# Designing a nanobody against Peptidase E

Target, Peptidase E: MKIPKYYLLLVLIPLLAFTSAHKYYVSISEIQYVKEQQSVQIISRIFIDDLEKLVRQRYDESITLAIKNESEKVDFYLEKYFKEKFHIQINGTAVQLKFIGKEYDNDIAICYIEIPRIETISEFEITNKLLFDVFEEQQNVVRLDINDTQKSFILTYHNDTGVLKLD

Starting nanobody, numbered sequentially: DVQLVESGGGLVQAGGSLGLSCAASGTSGMIIRMGWYRQAPGKQREMVATSEFPGRIKYADSAKGRFTISRDNAKNTVYLQMNSLKPEDTAVYYCNYRVVTPGRPPQDYWGQGTQVTVSS

Co-folded model of the target and the binder:
């Protein structure tokens, strides 16, 4: 049975579309208030390549992330960047972020951040400008879990702030 | 440093139940995972149940519907309730905490293990 060459082309078209999928410019930050520890705990998941481009453009063009001999300065640059672009107000008061550390999983950087000594939360406001200085299409997903209340935002360059009121 | 103490193991007949607990002390960081693993003789250690920040729970297929993981953040304690036990559940059960602290990569801490034996 002879298969015409244009049938082979029909099989290739789905494969080419599959390989030409657009890159997504996204971060995902999960934020939980751990009342027993009086601690707001944050995990931010960001593509390694995107974060590396940011660090190179903004701080030090010699930096490469996720390698065996990664510069010890990376954590310092990431903490500085989060403090500049990831702003939280709790009960109307700006709070200080503590960069705890990071790890890498495949193509994702996982950043661990804490806000300590938070006794109560009645209002939570987040302004997340991560990577807007590098990518116009960036979307910053934020997932809150505070006092058994769950809320999500998709933050963009033109709508970069989410608010959750709890009383 | 973090120290983990398991308790609750023992000998039980098939169809029975056991509750395991694991208390952590010396925690000084962000706990990003609590979990239970097991190792039968001659087998590799395998995940049984985990609770990952911010509260995502996963079970091994062999545990679904029979085992329940829970935690008490005030006591830094993770629990595993095991119901409808089978002889295949016989293993040493280990608790695991994954903790992030400043200045070092995330660290896994393990308990010494508690024997669970299920007789037919």
């Amino acid at each position: 049975m002879k298969i015409p060459k244009y049938y082979l082309l029909l099989v290739l078209i789905p494969l080419l579309a599959f390989t030409s999928a657009h890159k997504y410019y996204v971060s995902i930050s999960e934020i939980q208030y751990v009342k027993e520890q009086q601690s707001v705990q944050i995990i931010s998941r960001i593509f390694i390549d995107d974060l590396e481009k940011l660090v190179r453009q903004r701080y030090d063009e010699s930096i490469t992330l996720a390698i065996k001999n990664e510069s010890e300065k990376v954590d310092f640059y990431l903490e500085k960047y989060f403090k500049e672009k990831f702003h939280i107000q709790i009960n109307g008061t700006a709070v200080q972020l503590k960069f705890i550390g990071k790890e890498y999983d495949n193509d994702i950087a996982i950043c661990y951040i804490e806000i300590p000594r938070i006794e109560t939360i009645s209002e939570f406001e987040i302004t997340n400008k991560l990577l807007f200085d590098v990518f116009e299409e960036q979307q910053n997903v934020v997932r809150l879990d505070i006092n058994d209340t769950q809320k999500s935002f998709i933050l963009t360059y033109h709508n970069d702030t989410g608010v959750l009121k709890l009383d | 440093d973090v120290q983990l103490v398991e308790s609750g193991g023992g000998l039980v007949q098939a169809g029975g139940s056991l509750g395991l607990s694991c208390a952590a002390s010396g925690t000084s960081g962000m706990i990003i995972r609590m979990g239970w693993y097991r190792q039968a003789p001659g087998k590799q250690r395998e995940m049984v149940a985990t609770s990952e920040f911010p509260g995502r729970i996963k079970y091994a297929d062999s545990a679904k519907g029979r085992f329940t993981i829970s935690r008490d953040n005030a006591k830094n304690t993770v629990y595993l309730q095991m119901n409808s036990l089978k002889p295949e559940d016989t293993a040493v059960y280990y608790c695991n905490y994954r903790v992030v602290t400043p200045g070092r990569p995330p660290q896994d801490y393990w308990g010494q293990g508690t024997q669970v034996t299920v007789s037919s």

All structures and outcomes here are computed rather than measured, so each statement about binding is a prediction from a modelled interface.

## CDR2 and the target's strands

Q: Does Phe53Leu with Pro54Arg give a stronger binder, a weaker one or no change?

A: A far weaker one, as predicted. In the starting nanobody, our working design, Phe53 lies against target Glu30, Gln32, Gln41, Ile42 and Ile43, while Pro54 makes a backbone hydrogen bond to Gln32. The variant finds no reliable pose, and neither substitution can be blamed alone.

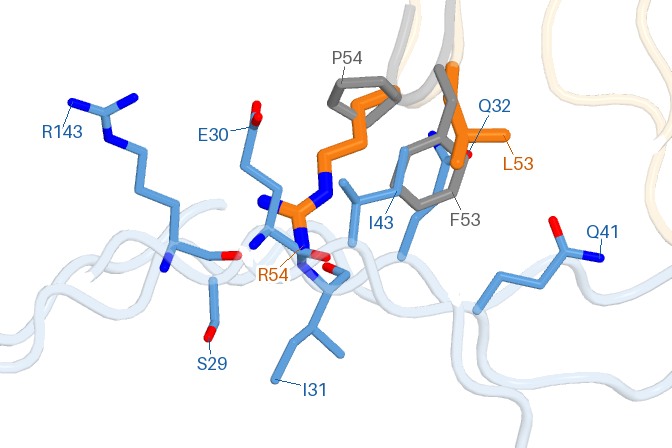
Phe53Leu and Pro54Arg overlaid on the earlier pose near target Gln32 and Ile43, with old side chains gray, new ones orange and target residues blue. In every panel, a dashed line is a polar contact in that particular model; the description keeps to bonds found in a majority of the models.

Q: Is the Phe53Tyr variant tighter or looser than the working design?

A: It is predicted to be much looser. Tyrosine hydrogen-bonds to the backbone of target Gln32 and Gln41 but loses the packing on Glu30 and Ile42. In this pose, accommodating the hydroxyl may cost more than those bonds repay.

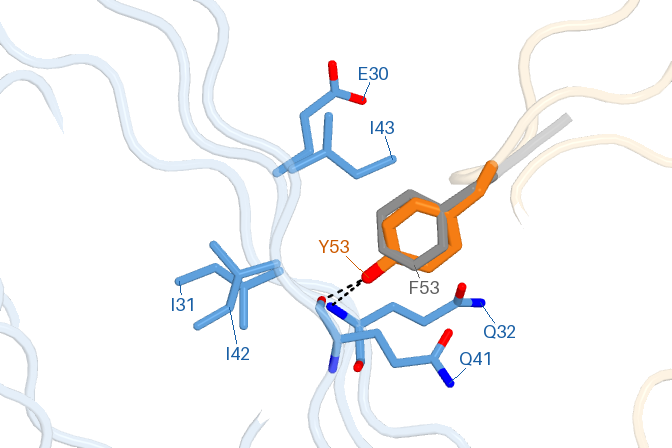
Phe53Tyr with target Gln32, Gln41 and Ile43.

## CDR1 and CDR3

Q: Is Ile32Phe predicted to bind more strongly?

A: No, it appears comparable. The CDR1 isoleucine rests on target Tyr112, and phenylalanine keeps that contact while also reaching Ile43. A larger nonpolar group seems to fit without benefit, so Ile32 stays.

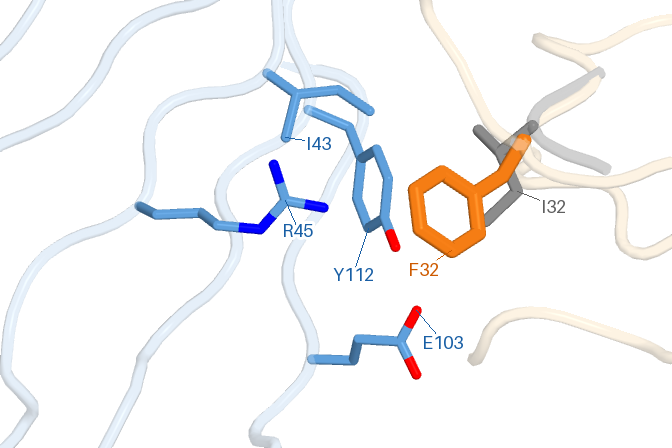
Ile32Phe with target Ile43 and Tyr112.

Q: Which ranks higher, the working design or Arg98Gly with Gly103Ser?

A: The working design, by a wide predicted margin. In CDR3, Arg98 forms a salt bridge with target Glu103, and Gly103 only grazes target Ile100. The variant has no dependable pose. Losing the charge pair is a plausible cause, though moving a flexible glycine could also disturb the loop.

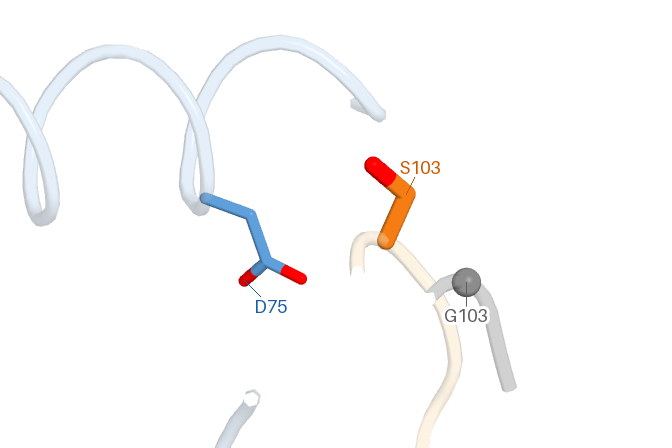
Gly103Ser with target Asp75.

Q: Should Met30Thr count as a gain in binding?

A: No, the prediction is neutral, and Met30 stays. This CDR1 methionine covers target Gln41, Ile43 and Tyr112, whereas the shorter threonine meets Ile100. The nanobody shifts, with Phe53 leaving target Glu30 and Gln32 for Ile100 and Tyr112. The exchanged contacts apparently balance.

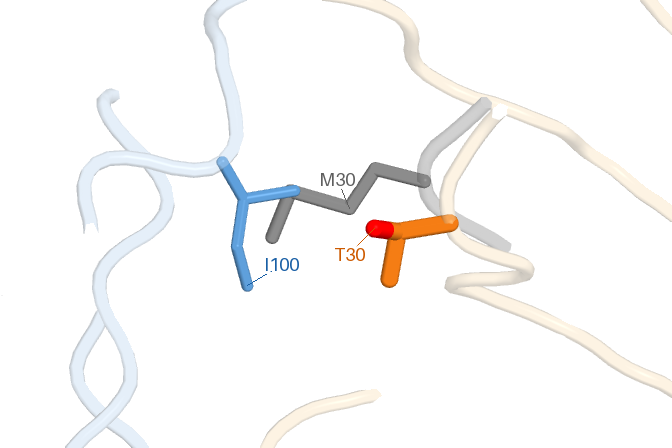
Met30Thr with target Ile100, the old binder overlaid on the new pose.

Q: If Val100Ile is introduced, does binding go down?

A: Yes, predicted binding drops. The CDR3 valine sits on target Ile100 and Tyr112. Isoleucine adds Gly101, but binder Phe53 loses target Glu30. The extra bulk may nudge the nanobody out of its fit.

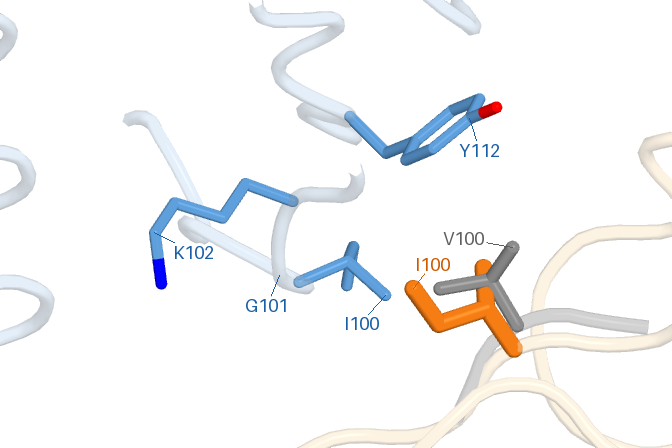
Val100Ile with target Ile100, Gly101 and Tyr112.

Q: Where does Pro102Tyr belong: stronger, weaker or unchanged?

A: Stronger, by prediction. Proline in CDR3 packs only against target Ile100, while tyrosine extends across Lys98 and Phe99 too. Its broad ring probably covers surface that proline cannot reach. Pro102Tyr joins the working design.

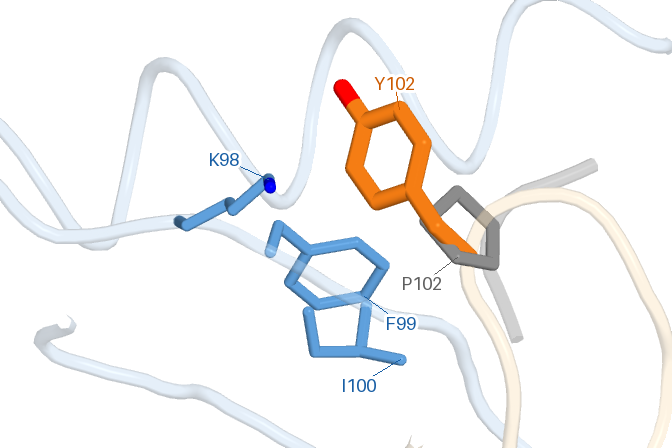
Pro102Tyr with target Lys98, Phe99 and Ile100.

## Across the binding loops

Q: Does Met30Ser with Pro106Tyr make a tighter or a looser binder?

A: Neither; predicted affinity matches the working design, which stays. Serine gives up methionine's contacts with target Gln41 and Tyr112 and just brushes Ile100. In CDR3, Tyr106 leans on target Glu103 as proline does. Binder Phe53 again moves toward target Ile100 and Tyr112, perhaps compensating for the lost packing.

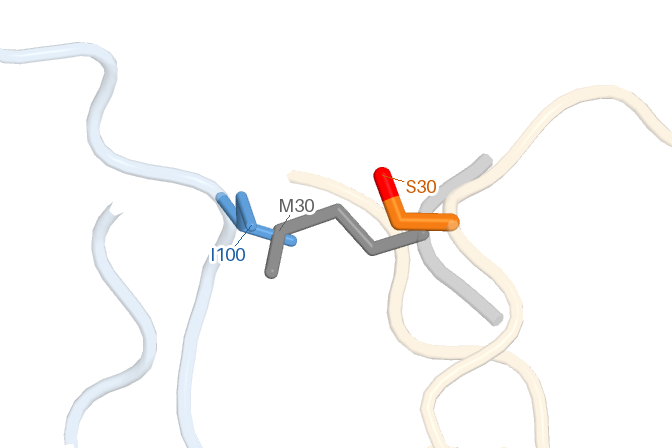
Met30Ser with target Ile100, the old binder overlaid on the new pose.

Q: Is Met30Lys with Pro54Leu expected to bind more strongly?

A: Yes, it appears stronger, and both substitutions enter the working design. Lys30 trades target Gln41 and Tyr112 for packing on Ile100 and a salt bridge with Glu114. Where Pro54 touches target Glu30 and Gln32, Leu54 spans Gln32, Gln41, Ile42 and Ile43, and the backbone hydrogen bond moves from Gln32 to Gln41.

Binder Phe53 shifts onto target Ile100 and Tyr112. Similar shifts bring no predicted gain with Thr30 or Ser30, so the charge pair, the leucine's packing or both probably account for the difference.

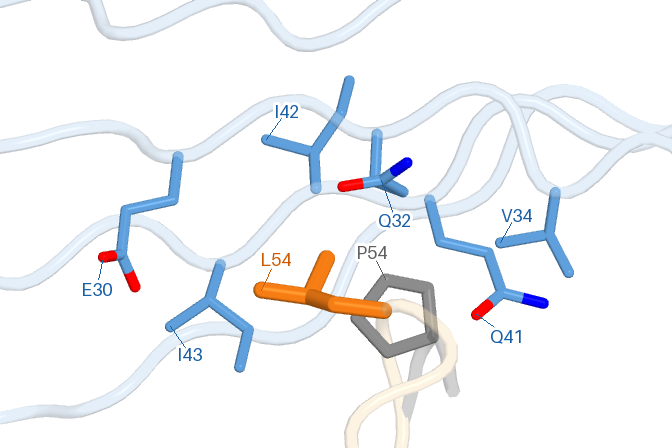
Pro54Leu with target Gln32, Gln41, Ile42 and Ile43, the old binder overlaid on the new pose.

Q: How does Arg56Asn rank against the working design?

A: They look equivalent in the prediction, so Arg56 stays. This CDR2 arginine pairs with target Glu30 but also lies near the positive Arg45. Asparagine, with only a faint touch on Gln32, removes attraction and repulsion together, which may cancel. Binder Leu54 also gains a backbone hydrogen bond to target Gln32.

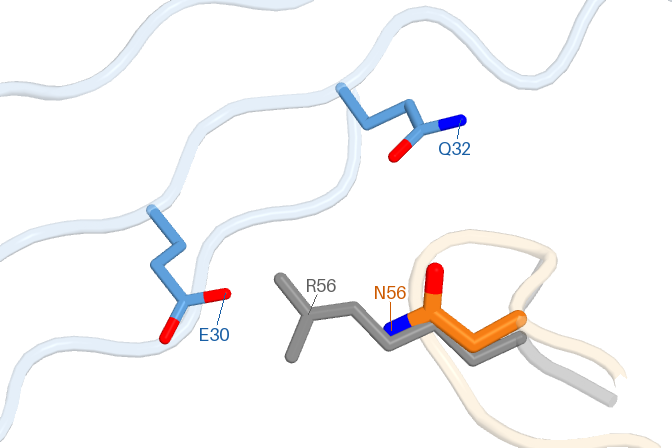
Arg56Asn with target Glu30 and Gln32.

Q: Is Leu54Phe with Tyr102Arg a gain-of-binding variant?

A: No, it is predicted to lose binding. Phe54 keeps leucine's contacts and adds target Glu30, but binder Phe53 loses target Ile42. Tyr102 by now packs against target Phe99 and the helix residues Asp75 and Glu79, hydrogen-bonding to Glu79 and, backbone to backbone, to Ile100. Arginine keeps much of this but meets Glu79 through a salt bridge instead. Either crowding at 54 or losing the ring at 102 could be responsible.

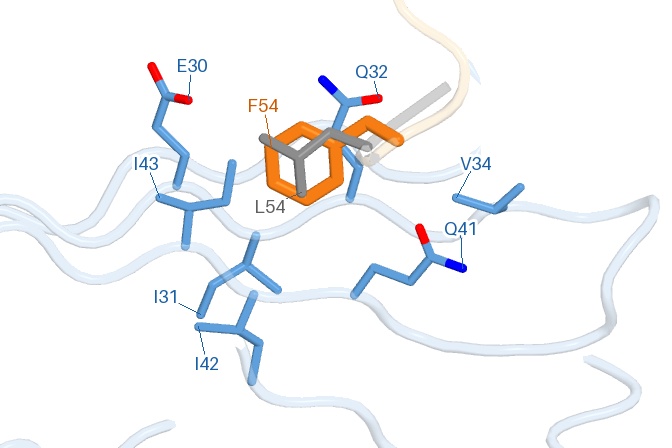
Leu54Phe with target Glu30, Gln32, Gln41 and Ile43.

Q: With Phe53Tyr and Arg56Lys, does binding fall?

A: No, predicted binding holds steady, and neither is adopted. Tyr53 retains all of phenylalanine's packing and hydrogen-bonds to the backbone of target Ile113. Lys56 keeps the salt bridge to target Glu30 without arginine's closeness to Arg45. Tyrosine's earlier penalty may depend on the pose, although the lysine could be masking a cost.

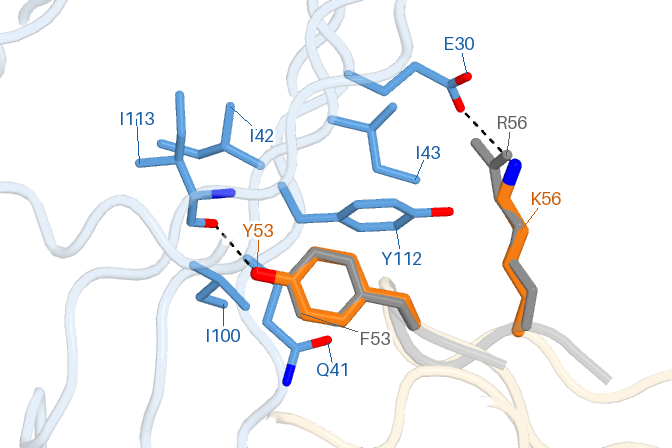
Phe53Tyr and Arg56Lys with target Glu30, Ile43, Tyr112 and Ile113.

Q: Is Ile32Asn stronger, weaker or no different?

A: It is predicted to be far weaker. Asparagine still touches target Tyr112 and adds hydrogen bonds to it and Glu103. However, binder Phe53 and Leu54 both lose target Ile42, and Leu54 loses its backbone bond to Gln41. Since phenylalanine is tolerated here, a nonpolar side chain at 32 seems to help seat CDR2.

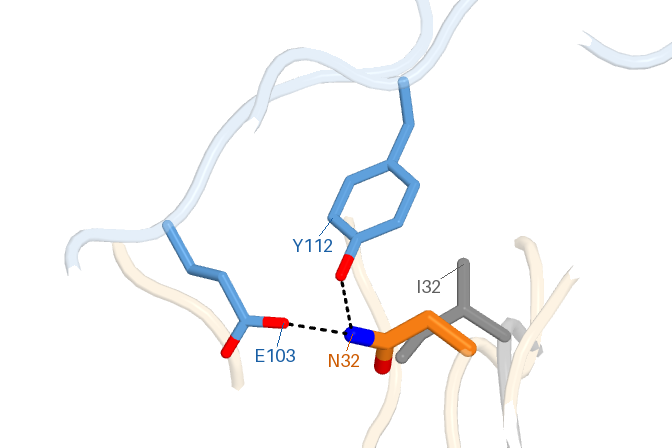
Ile32Asn with target Glu103 and Tyr112.

## CDR3 and CDR2

Q: Is Val100Ser tighter or looser than the working design?

A: Neither, in the model, so Val100 stays. Valine's packing on target Ile100, Gly101 and Tyr112 dwindles to light contact, while binder Arg104 gains a salt bridge to target Glu72 that may compensate. Taken with Val100Ile, this suggests the position tolerates shrinking better than growing.

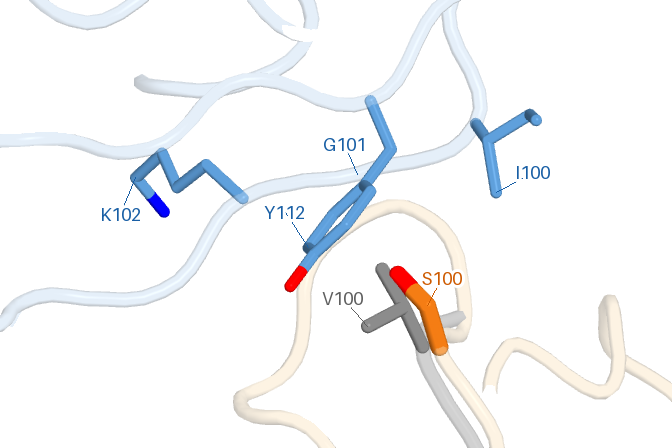
Val100Ser with target Ile100, Gly101, Lys102 and Tyr112.

Q: Is Pro106Asn predicted to strengthen binding?

A: No, it appears comparable and is not kept. Proline's packing on target Glu103 gives way to a hydrogen bond with the backbone of Lys102, apparently an even trade.

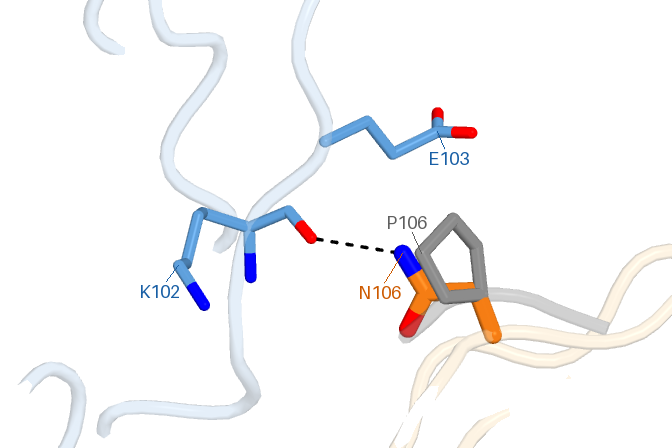
Pro106Asn with target Lys102 and Glu103.

Q: Which binds more strongly, Leu54Asn with Tyr102Asp or the working design?

A: The working design is predicted to be far stronger. Asn54 keeps only target Ile43 from leucine's patch, and Asp102 makes no lasting contact, possibly repelled by target Asp75 and Glu79. Binder Phe53 also loses target Ile42, and Val100 loses Tyr112. Either substitution could be costly, and their shares cannot be separated.

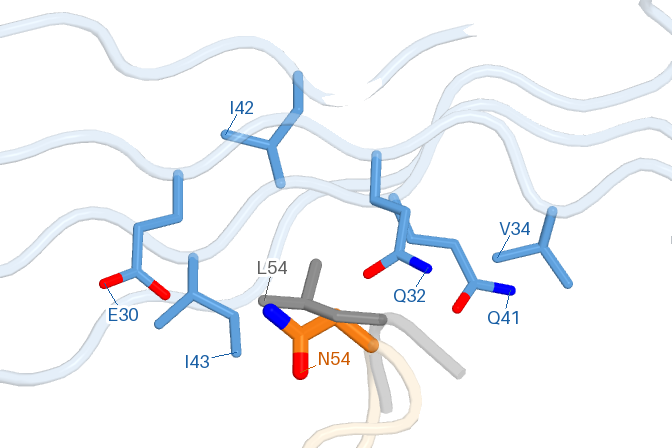
Leu54Asn with target Gln32, Gln41, Ile42 and Ile43.

## The whole interface

The best design carries Met30Lys, Pro54Leu and Pro102Tyr, and is predicted to bind far more strongly than the start, with a confidently modelled interface.

Final nanobody: DVQLVESGGGLVQAGGSLGLSCAASGTSGKIIRMGWYRQAPGKQREMVATSEFLGRIKYADSAKGRFTISRDNAKNTVYLQMNSLKPEDTAVYYCNYRVVTYGRPPQDYWGQGTQVTVSS

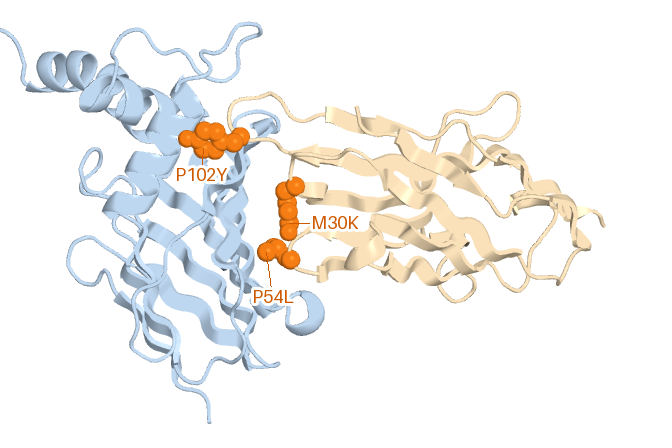
The final complex, with the target pale blue, the binder pale orange and the changed side chains as orange spheres.

The predictions favor a nonpolar core of binder Ile32, Phe53 and Leu54 on the target strands bearing Gln41, Ile42, Ile43, Ile100 and Tyr112. They also favor tyrosine at binder 102, reaching target Phe99 and the acidic helix. Binder Lys30 and Arg98 supply positive partners for target Glu114 and Glu103, though neither is tested alone. Binder positions 56 and 106 appear permissive, and 100 suits a small side chain.

The predictions argue against asparagine at binder 32, extra bulk at 100 and, in the starting pose, tyrosine at 53. Paired substitutions also cast doubt on polar residues at 54 and charged ones at 102. Throughout, new hydrogen bonds appear to be poor compensation for disturbed core packing.